The target is a bacterial Lrp/AsnC family transcriptional regulator: MDAVDRHILRLLQADGRRTNVDIAREVGLTPSPCLRRIRSLEERGFISGYSAVLNPVLLRRNLVINVEVELADQRRETMAAFEDAVLALDDVQACYLISGEADYLLTVAVADLDAYHKVFSEKLGELPGVTSIKSLITMKAVKEGRTLPV

The starting binder is a nanobody: QVQLVESGGGLAQAGGSLRLSCAASGRTDSINMMAWFRQPPGKEREFVAAGRLRSGKKYYADSVKGRFTISRDNAKNTVYLQMNSLKPEDTAVYYCAARVIDLGPNFSIKLYWGQGTQVTVSS

This is the structural model for those sequences.
Amino acid sequence: MDAVDRHILRLLQADGRRTNVDIAREVGLTPSPCLRRIRSLEERGFISGYSAVLNPVLLRRNLVINVEVELADQRRETMAAFEDAVLALDDVQACYLISGEADYLLTVAVADLDAYHKVFSEKLGELPGVTSIKSLITMKAVKEGRTLPV
Amino acid sequence: QVQLVESGGGLAQAGGSLRLSCAASGRTDSINMMAWFRQPPGKEREFVAAGRLRSGKKYYADSVKGRFTISRDNAKNTVYLQMNSLKPEDTAVYYCAARVIDLGPNFSIKLYWGQGTQVTVSS
Repeated sequence: MDAVDRHILRLLQADGRRTNVDIAREVGLTPSPCLRRIRSLEERGFISGYSAVLNPVLLRRNLVINVEVELADQRRETMAAFEDAVLALDDVQACYLISGEADYLLTVAVADLDAYHKVFSEKLGELPGVTSIKSLITMKAVKEGRTLPV
Repeated sequence: QVQLVESGGGLAQAGGSLRLSCAASGRTDSINMMAWFRQPPGKEREFVAAGRLRSGKKYYADSVKGRFTISRDNAKNTVYLQMNSLKPEDTAVYYCAARVIDLGPNFSIKLYWGQGTQVTVSS
């Protein structure tokens, strides 16, 4: 991956709907070789996909809670049951098996604490194998990265 | 704060039965699950059985399914473990646990433990 490819990636990461003609002009190529480079980046997996960036406030997903979870044990069966159950919960945006005192770190997105109360009591509290939950409510989002340095 | 007192442990022969009791007191309105754990000699504490108070759903470790039954008396805040077809491998200190849910402002779950009761199964 050369400097031209890296420039293409930066442009697309900033605006994924940028036209091939505009990208080509920015990187000093004509449209045909620019398109070949973009398709090569896609085929090689440097570009894994394209998606819309959604507004969390308008979708009522603006409150982020990080949730530390401990399980009864770390047996394969226990972890698999927990992981399968979490995958079915739409309110959970991320679930990481982590090193440390907690076993998992979840990210939950809801509208407000009333909504979280329901998710916590009805869904998180029903997860199999859970012995401890600690909710870390986001007071302020100081930095939320959606880009990679290229 | 929740206090848990176990009773009913003792000596049994292989194939026999024992019934454990666990009485909960204190702030019991925050308990959403009662459970039994055990610690065999020289081993780590392991899950045995649990019952959710609201739904009544019950869970058992594979090693005790079909032999042990968890039940409870809501009026007395007491949970029971009926242990049938006992094996020497069931020898352990049995602990009652209460899962306490805090619905705000901290939104947390935590286990409280009893002192334990010894169960010994001779061959």

The site pairs a helical stretch of the target, bearing Y116, H117, F120 and E126, with a strand running through T131, S135 and I137. The binder's CDR3 loop lies across both, hydrogen bonding to the strand, while CDR2 reaches E126. Residues are numbered sequentially along each chain, without an antibody scheme. All structures and binding outcomes here are computer predictions, not measurements.

## F107N

Is F107N, in the binder's CDR3, enhancing, neutral or detrimental? Detrimental to predicted affinity. F107 rests against the target's Y116, H117, F120 and I137, and its backbone hydrogen bonds to S135. The candidate cannot be placed reliably, probably because a small polar amide covers this largely hydrophobic patch poorly.

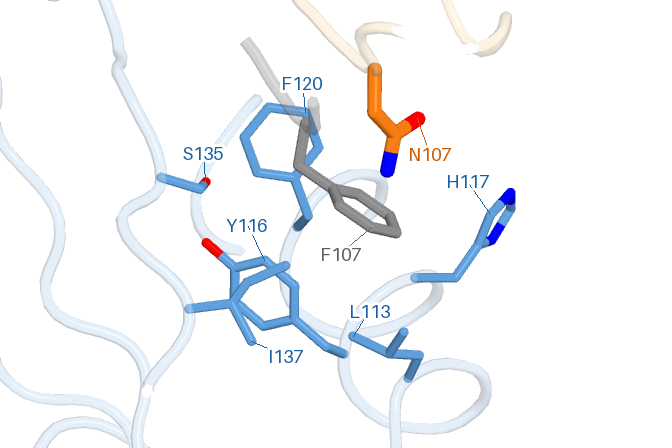
F107N laid onto the parent's pose near target Y116, H117, F120 and I137, with the old side chain gray, the new orange and the target blue. Here and below, any dashes link polar atoms that lie close in one sampled model; the text follows the consensus of the predictions, so the two can differ.

## L111Q

Does L111Q hurt or help? It hurts predicted binding. The binder's L111, in CDR3, leans on target T131, whereas glutamine leaves the pose uncertain. A polar tip may be a poor substitute for that nonpolar contact.

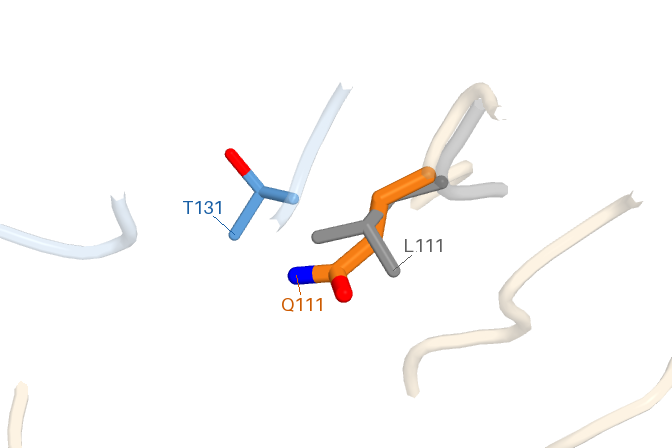
L111Q beside target T131.

## L111P

Would L111P be a step backward? No, the model makes it a step forward, and this becomes the parent sequence. Proline only grazes target T131 and S132, so the contacts do not explain the gain. Its ring restricts the backbone and may steady CDR3.

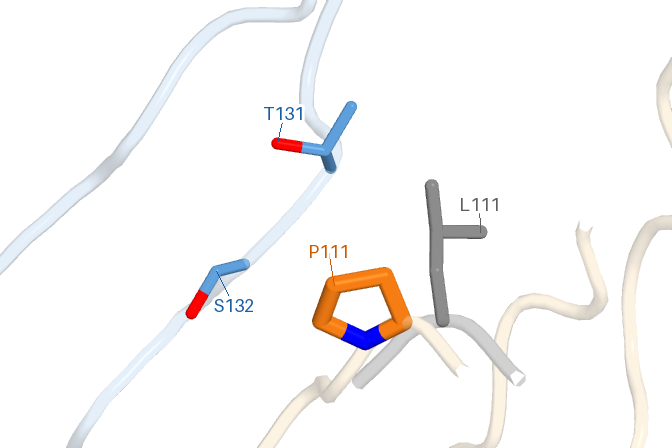
L111P with target T131 and S132.

## P105E

What happens if we introduce P105E? Predicted binding decreases. The binder's P105 just brushes target I137, and glutamate finds no lasting partner. With so little contact at stake, the cost may come from loosening CDR3 or adding an unpaired charge.

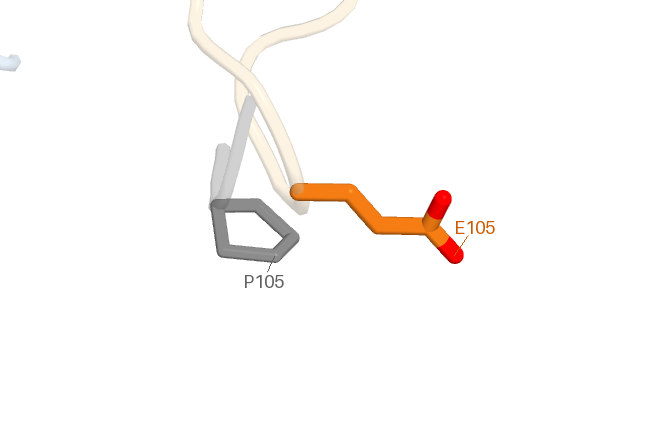
P105E, with no target residue close enough to draw.

## S108T

Is S108T worth pursuing? Not for predicted binding, which stays about level. Either side chain at this CDR3 position skims target F120 and I133. The binder's R52 gains a hydrogen bond to the backbone of target E126, without evident benefit, and the parent sequence keeps serine.

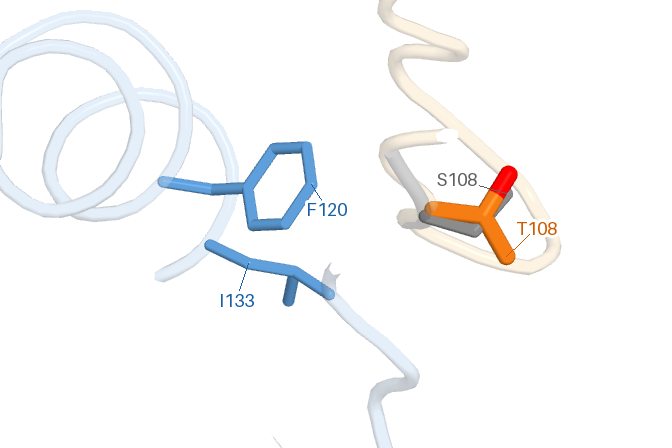
S108T near target F120 and I133.

## F107L

How would you classify F107L? Strongly detrimental in the prediction. Phenylalanine's contacts with target Y116, H117, F120 and I137 give way to an unreliable pose. Leucine is hydrophobic too, which suggests that this patch also needs the breadth of a flat ring.

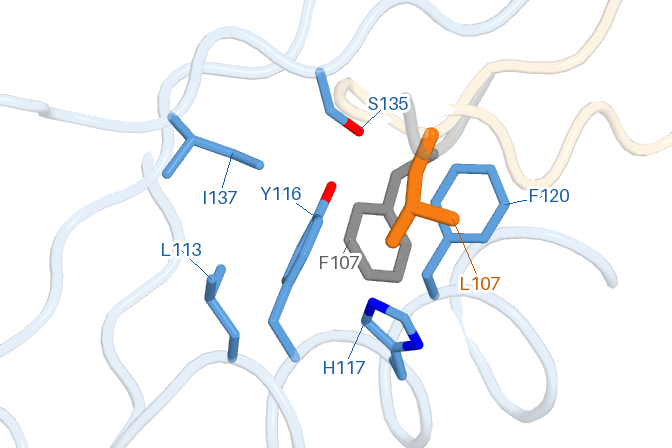
F107L among target Y116, H117, F120 and I137.

## R52F

Does R52F, in CDR2, help or hurt? It helps modelled binding and is carried forward. Arginine packs against target E126, forms a salt bridge with it and hydrogen bonds to the G125 backbone. Phenylalanine keeps only the packing.

Other binder residues take up polar work: N32 bonds to the G125 backbone and S55 to E126. R54 also settles against target E122, while I109 loses its bond to target S132. The rearrangement as a whole seems to outweigh the lost salt bridge.

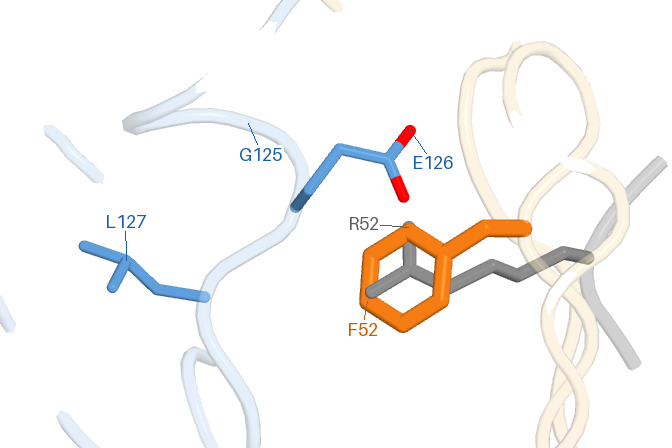
R52F beside target G125, E126 and L127.

## F107H

Is F107H a step backward? Yes, predicted binding worsens sharply. The model finds no dependable pose to replace the one holding F107 against target Y116, H117, F120 and I137. Histidine is aromatic, but probably too small and polar here.

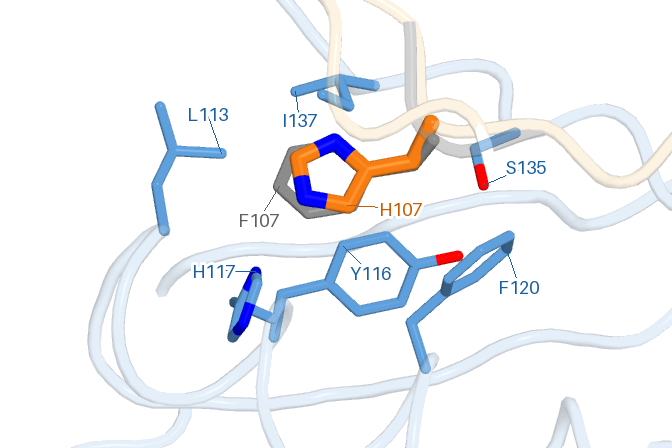
F107H among target Y116, H117, F120 and I137.

## L103N

Suppose we make L103N: what follows? Computed binding decreases. In CDR3, L103 spans the target's H117, F120 and S121, while asparagine retains only H117. Losing nonpolar contact with F120 is a likely cost.

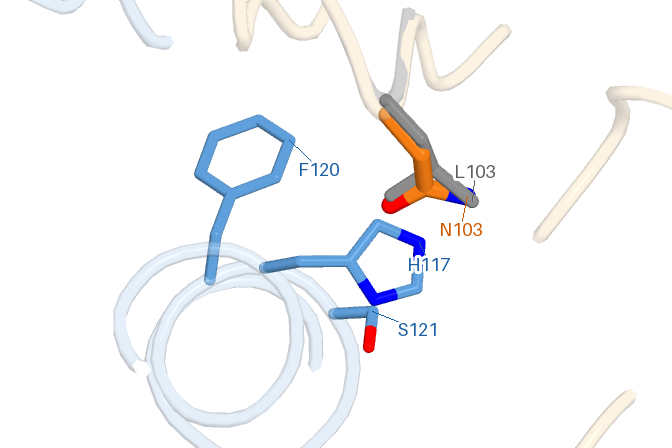
L103N facing target H117, F120 and S121.

## F107Y

Does F107Y merit pursuing? Not for binding, which is predicted to be much the same, so phenylalanine stays. Tyrosine preserves the packing on target Y116, H117, F120 and I137 and the backbone bonds to S135. Of the residues tried here, only these two have a six-membered aromatic ring, apparently the feature that matters.

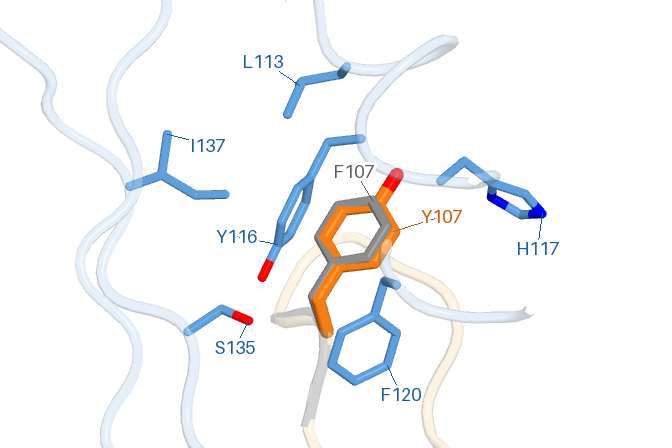
F107Y with target Y116, H117, F120, S135 and I137.

## R99Y

Is R99Y enhancing, neutral or detrimental? Markedly detrimental to computed affinity. The binder's R99, early in CDR3, hydrogen bonds to the backbone of target G125 and V130 and rests on T131. With tyrosine, no trustworthy pose emerges. A bulky, rigid ring may not fit where flexible arginine can bend.

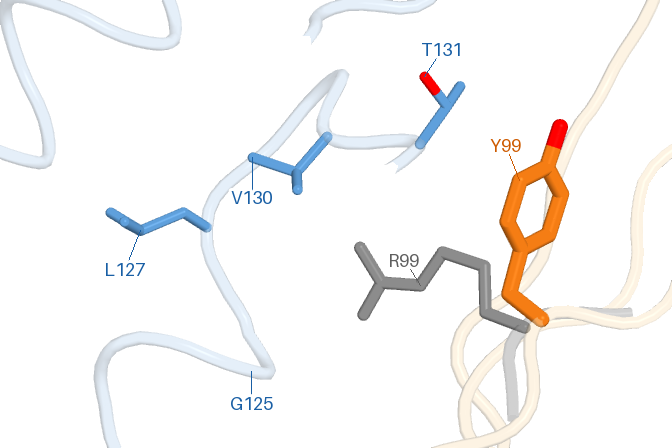
R99Y near target G125, V130 and T131.

## L103H

Will L103H hurt or help? It hurts, by the model's estimate. Histidine keeps the contact with target H117 and adds a hydrogen bond to it, but gives up leucine's contacts with F120 and S121. As with asparagine, a polar group seems unable to make up for that packing.

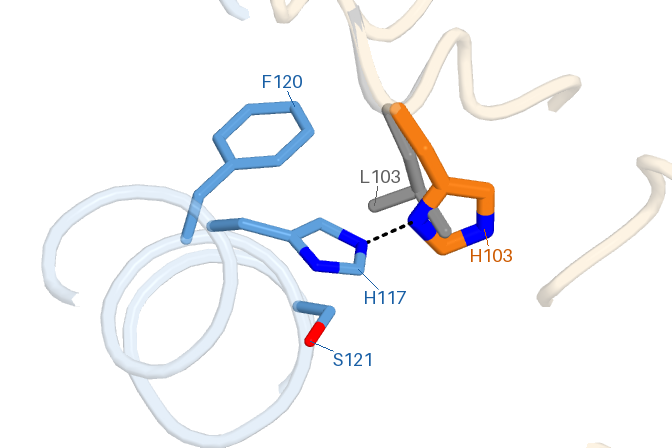
L103H facing target H117, F120 and S121.

## R99T

Would R99T set the binder back? No, it is a large predicted step forward, and the parent sequence takes it on. Threonine drops arginine's bonds to target G125 and V130 but still packs on T131, and the binder's Y59 now meets target P128. Read alongside tyrosine, this suggests limited room, with a compact side chain letting the binder seat better.

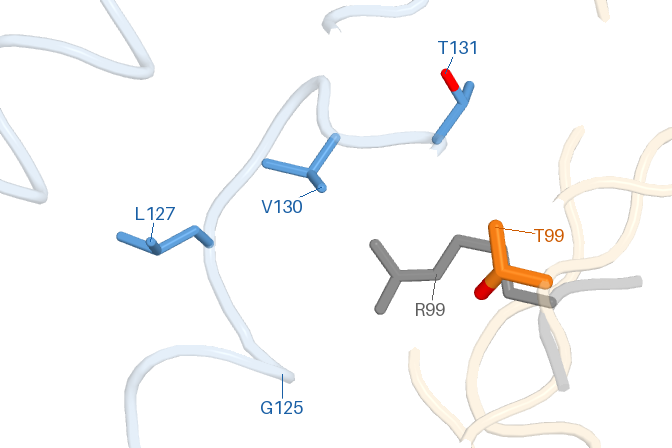
R99T near target G125, V130 and T131.

## N32W

What if we introduce N32W, in CDR1? Modelled binding falls steeply. Asparagine hydrogen bonds to the backbone of target G125, whereas the tryptophan candidate has no convincing pose. The large ring plausibly disrupts that bond and crowds the helix.

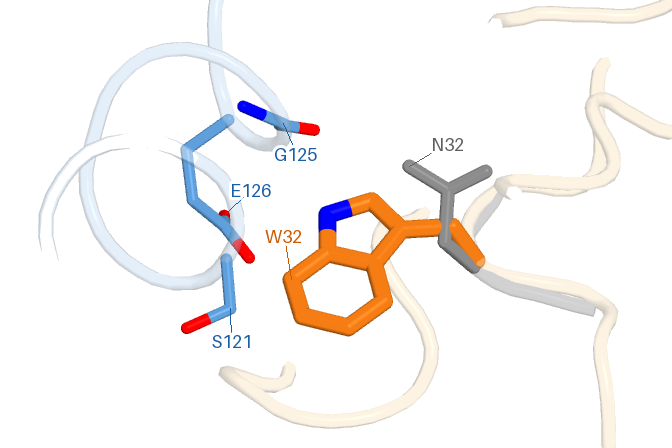
N32W laid onto the parent's pose near target S121, G125 and E126.

## S108T on the current parent

Is S108T worth taking up now that R52F and R99T are present? Not for binding, where the prediction hardly moves, and serine remains. Both residues again make only glancing contact with target F120 and I133, so the extra methyl group seems to find little to do.

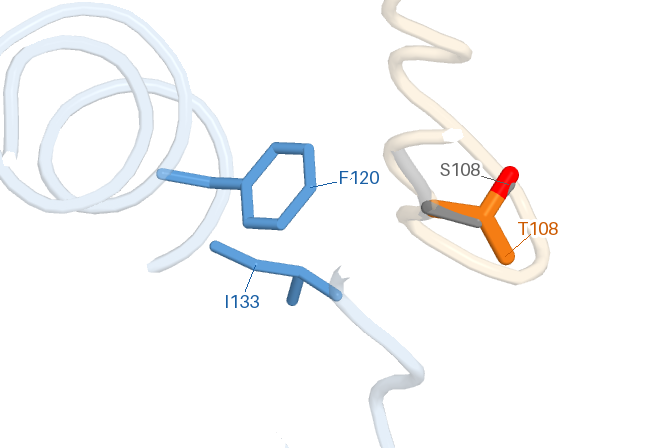
S108T beside target F120 and I133.

## N106S

Where does N106S fall: enhancing, neutral or detrimental? Neutral for predicted affinity, and it is not kept. Asparagine and serine at this CDR3 position both just brush target S135, so shortening the side chain changes little.

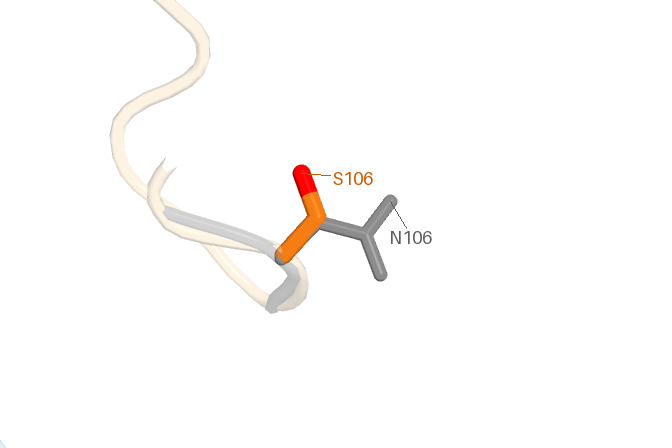
N106S, with no target residue near enough to show.

## What the target wants

The best design carries L111P, R52F and R99T. It is predicted to bind far better than the start, with a confidently modelled interface.

Its sequence is: QVQLVESGGGLAQAGGSLRLSCAASGRTDSINMMAWFRQPPGKEREFVAAGFLRSGKKYYADSVKGRFTISRDNAKNTVYLQMNSLKPEDTAVYYCAATVIDLGPNFSIKPYWGQGTQVTVSS

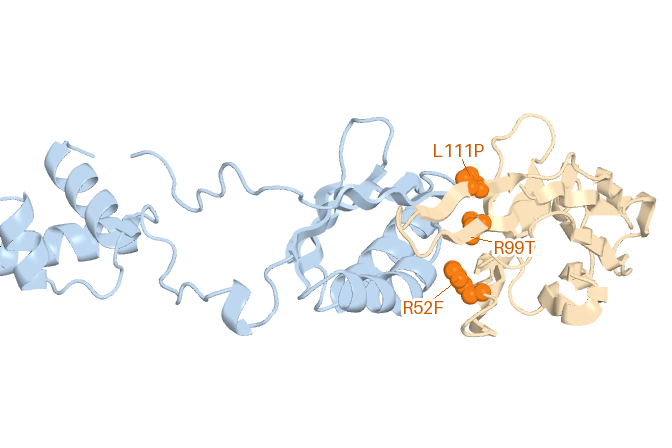
The final complex, with the target pale blue, the binder pale orange and the side chains that differ from the start as orange spheres.

The predictions favor a hydrophobic CDR3 laid over the target's helix and strand. Binder position 107 needs phenylalanine or tyrosine against target Y116, H117, F120 and I137. Leucine suits binder position 103, joining I101 and I109 around target F120. The backbones of F107 and I109 hold the strand at target S135 and I133. Near target T131, compact side chains fare best, with threonine at binder position 99 and proline at 111.

Toward the end of the helix, the models favor phenylalanine at binder position 52, against target G125 and E126, with polar neighbors around it. The binder's N32 bonds to the G125 backbone, S55 bonds to E126, and R54 forms a salt bridge with E122. At the margins, binder Y59, F37 and E46 meet target P128, A72 and R75 respectively, though none is tested by replacement. Binder positions 106 and 108 tolerate the conservative changes tried.

The predictions argue against asparagine, histidine or leucine at binder position 107, polar residues at 103, glutamate at 105, glutamine at 111, and bulky rings at 32 or 99. They also caution against keeping a side chain just for its hydrogen bonds or salt bridge, since the replacements kept at 52 and 99 both give up such contacts and improve modelled binding.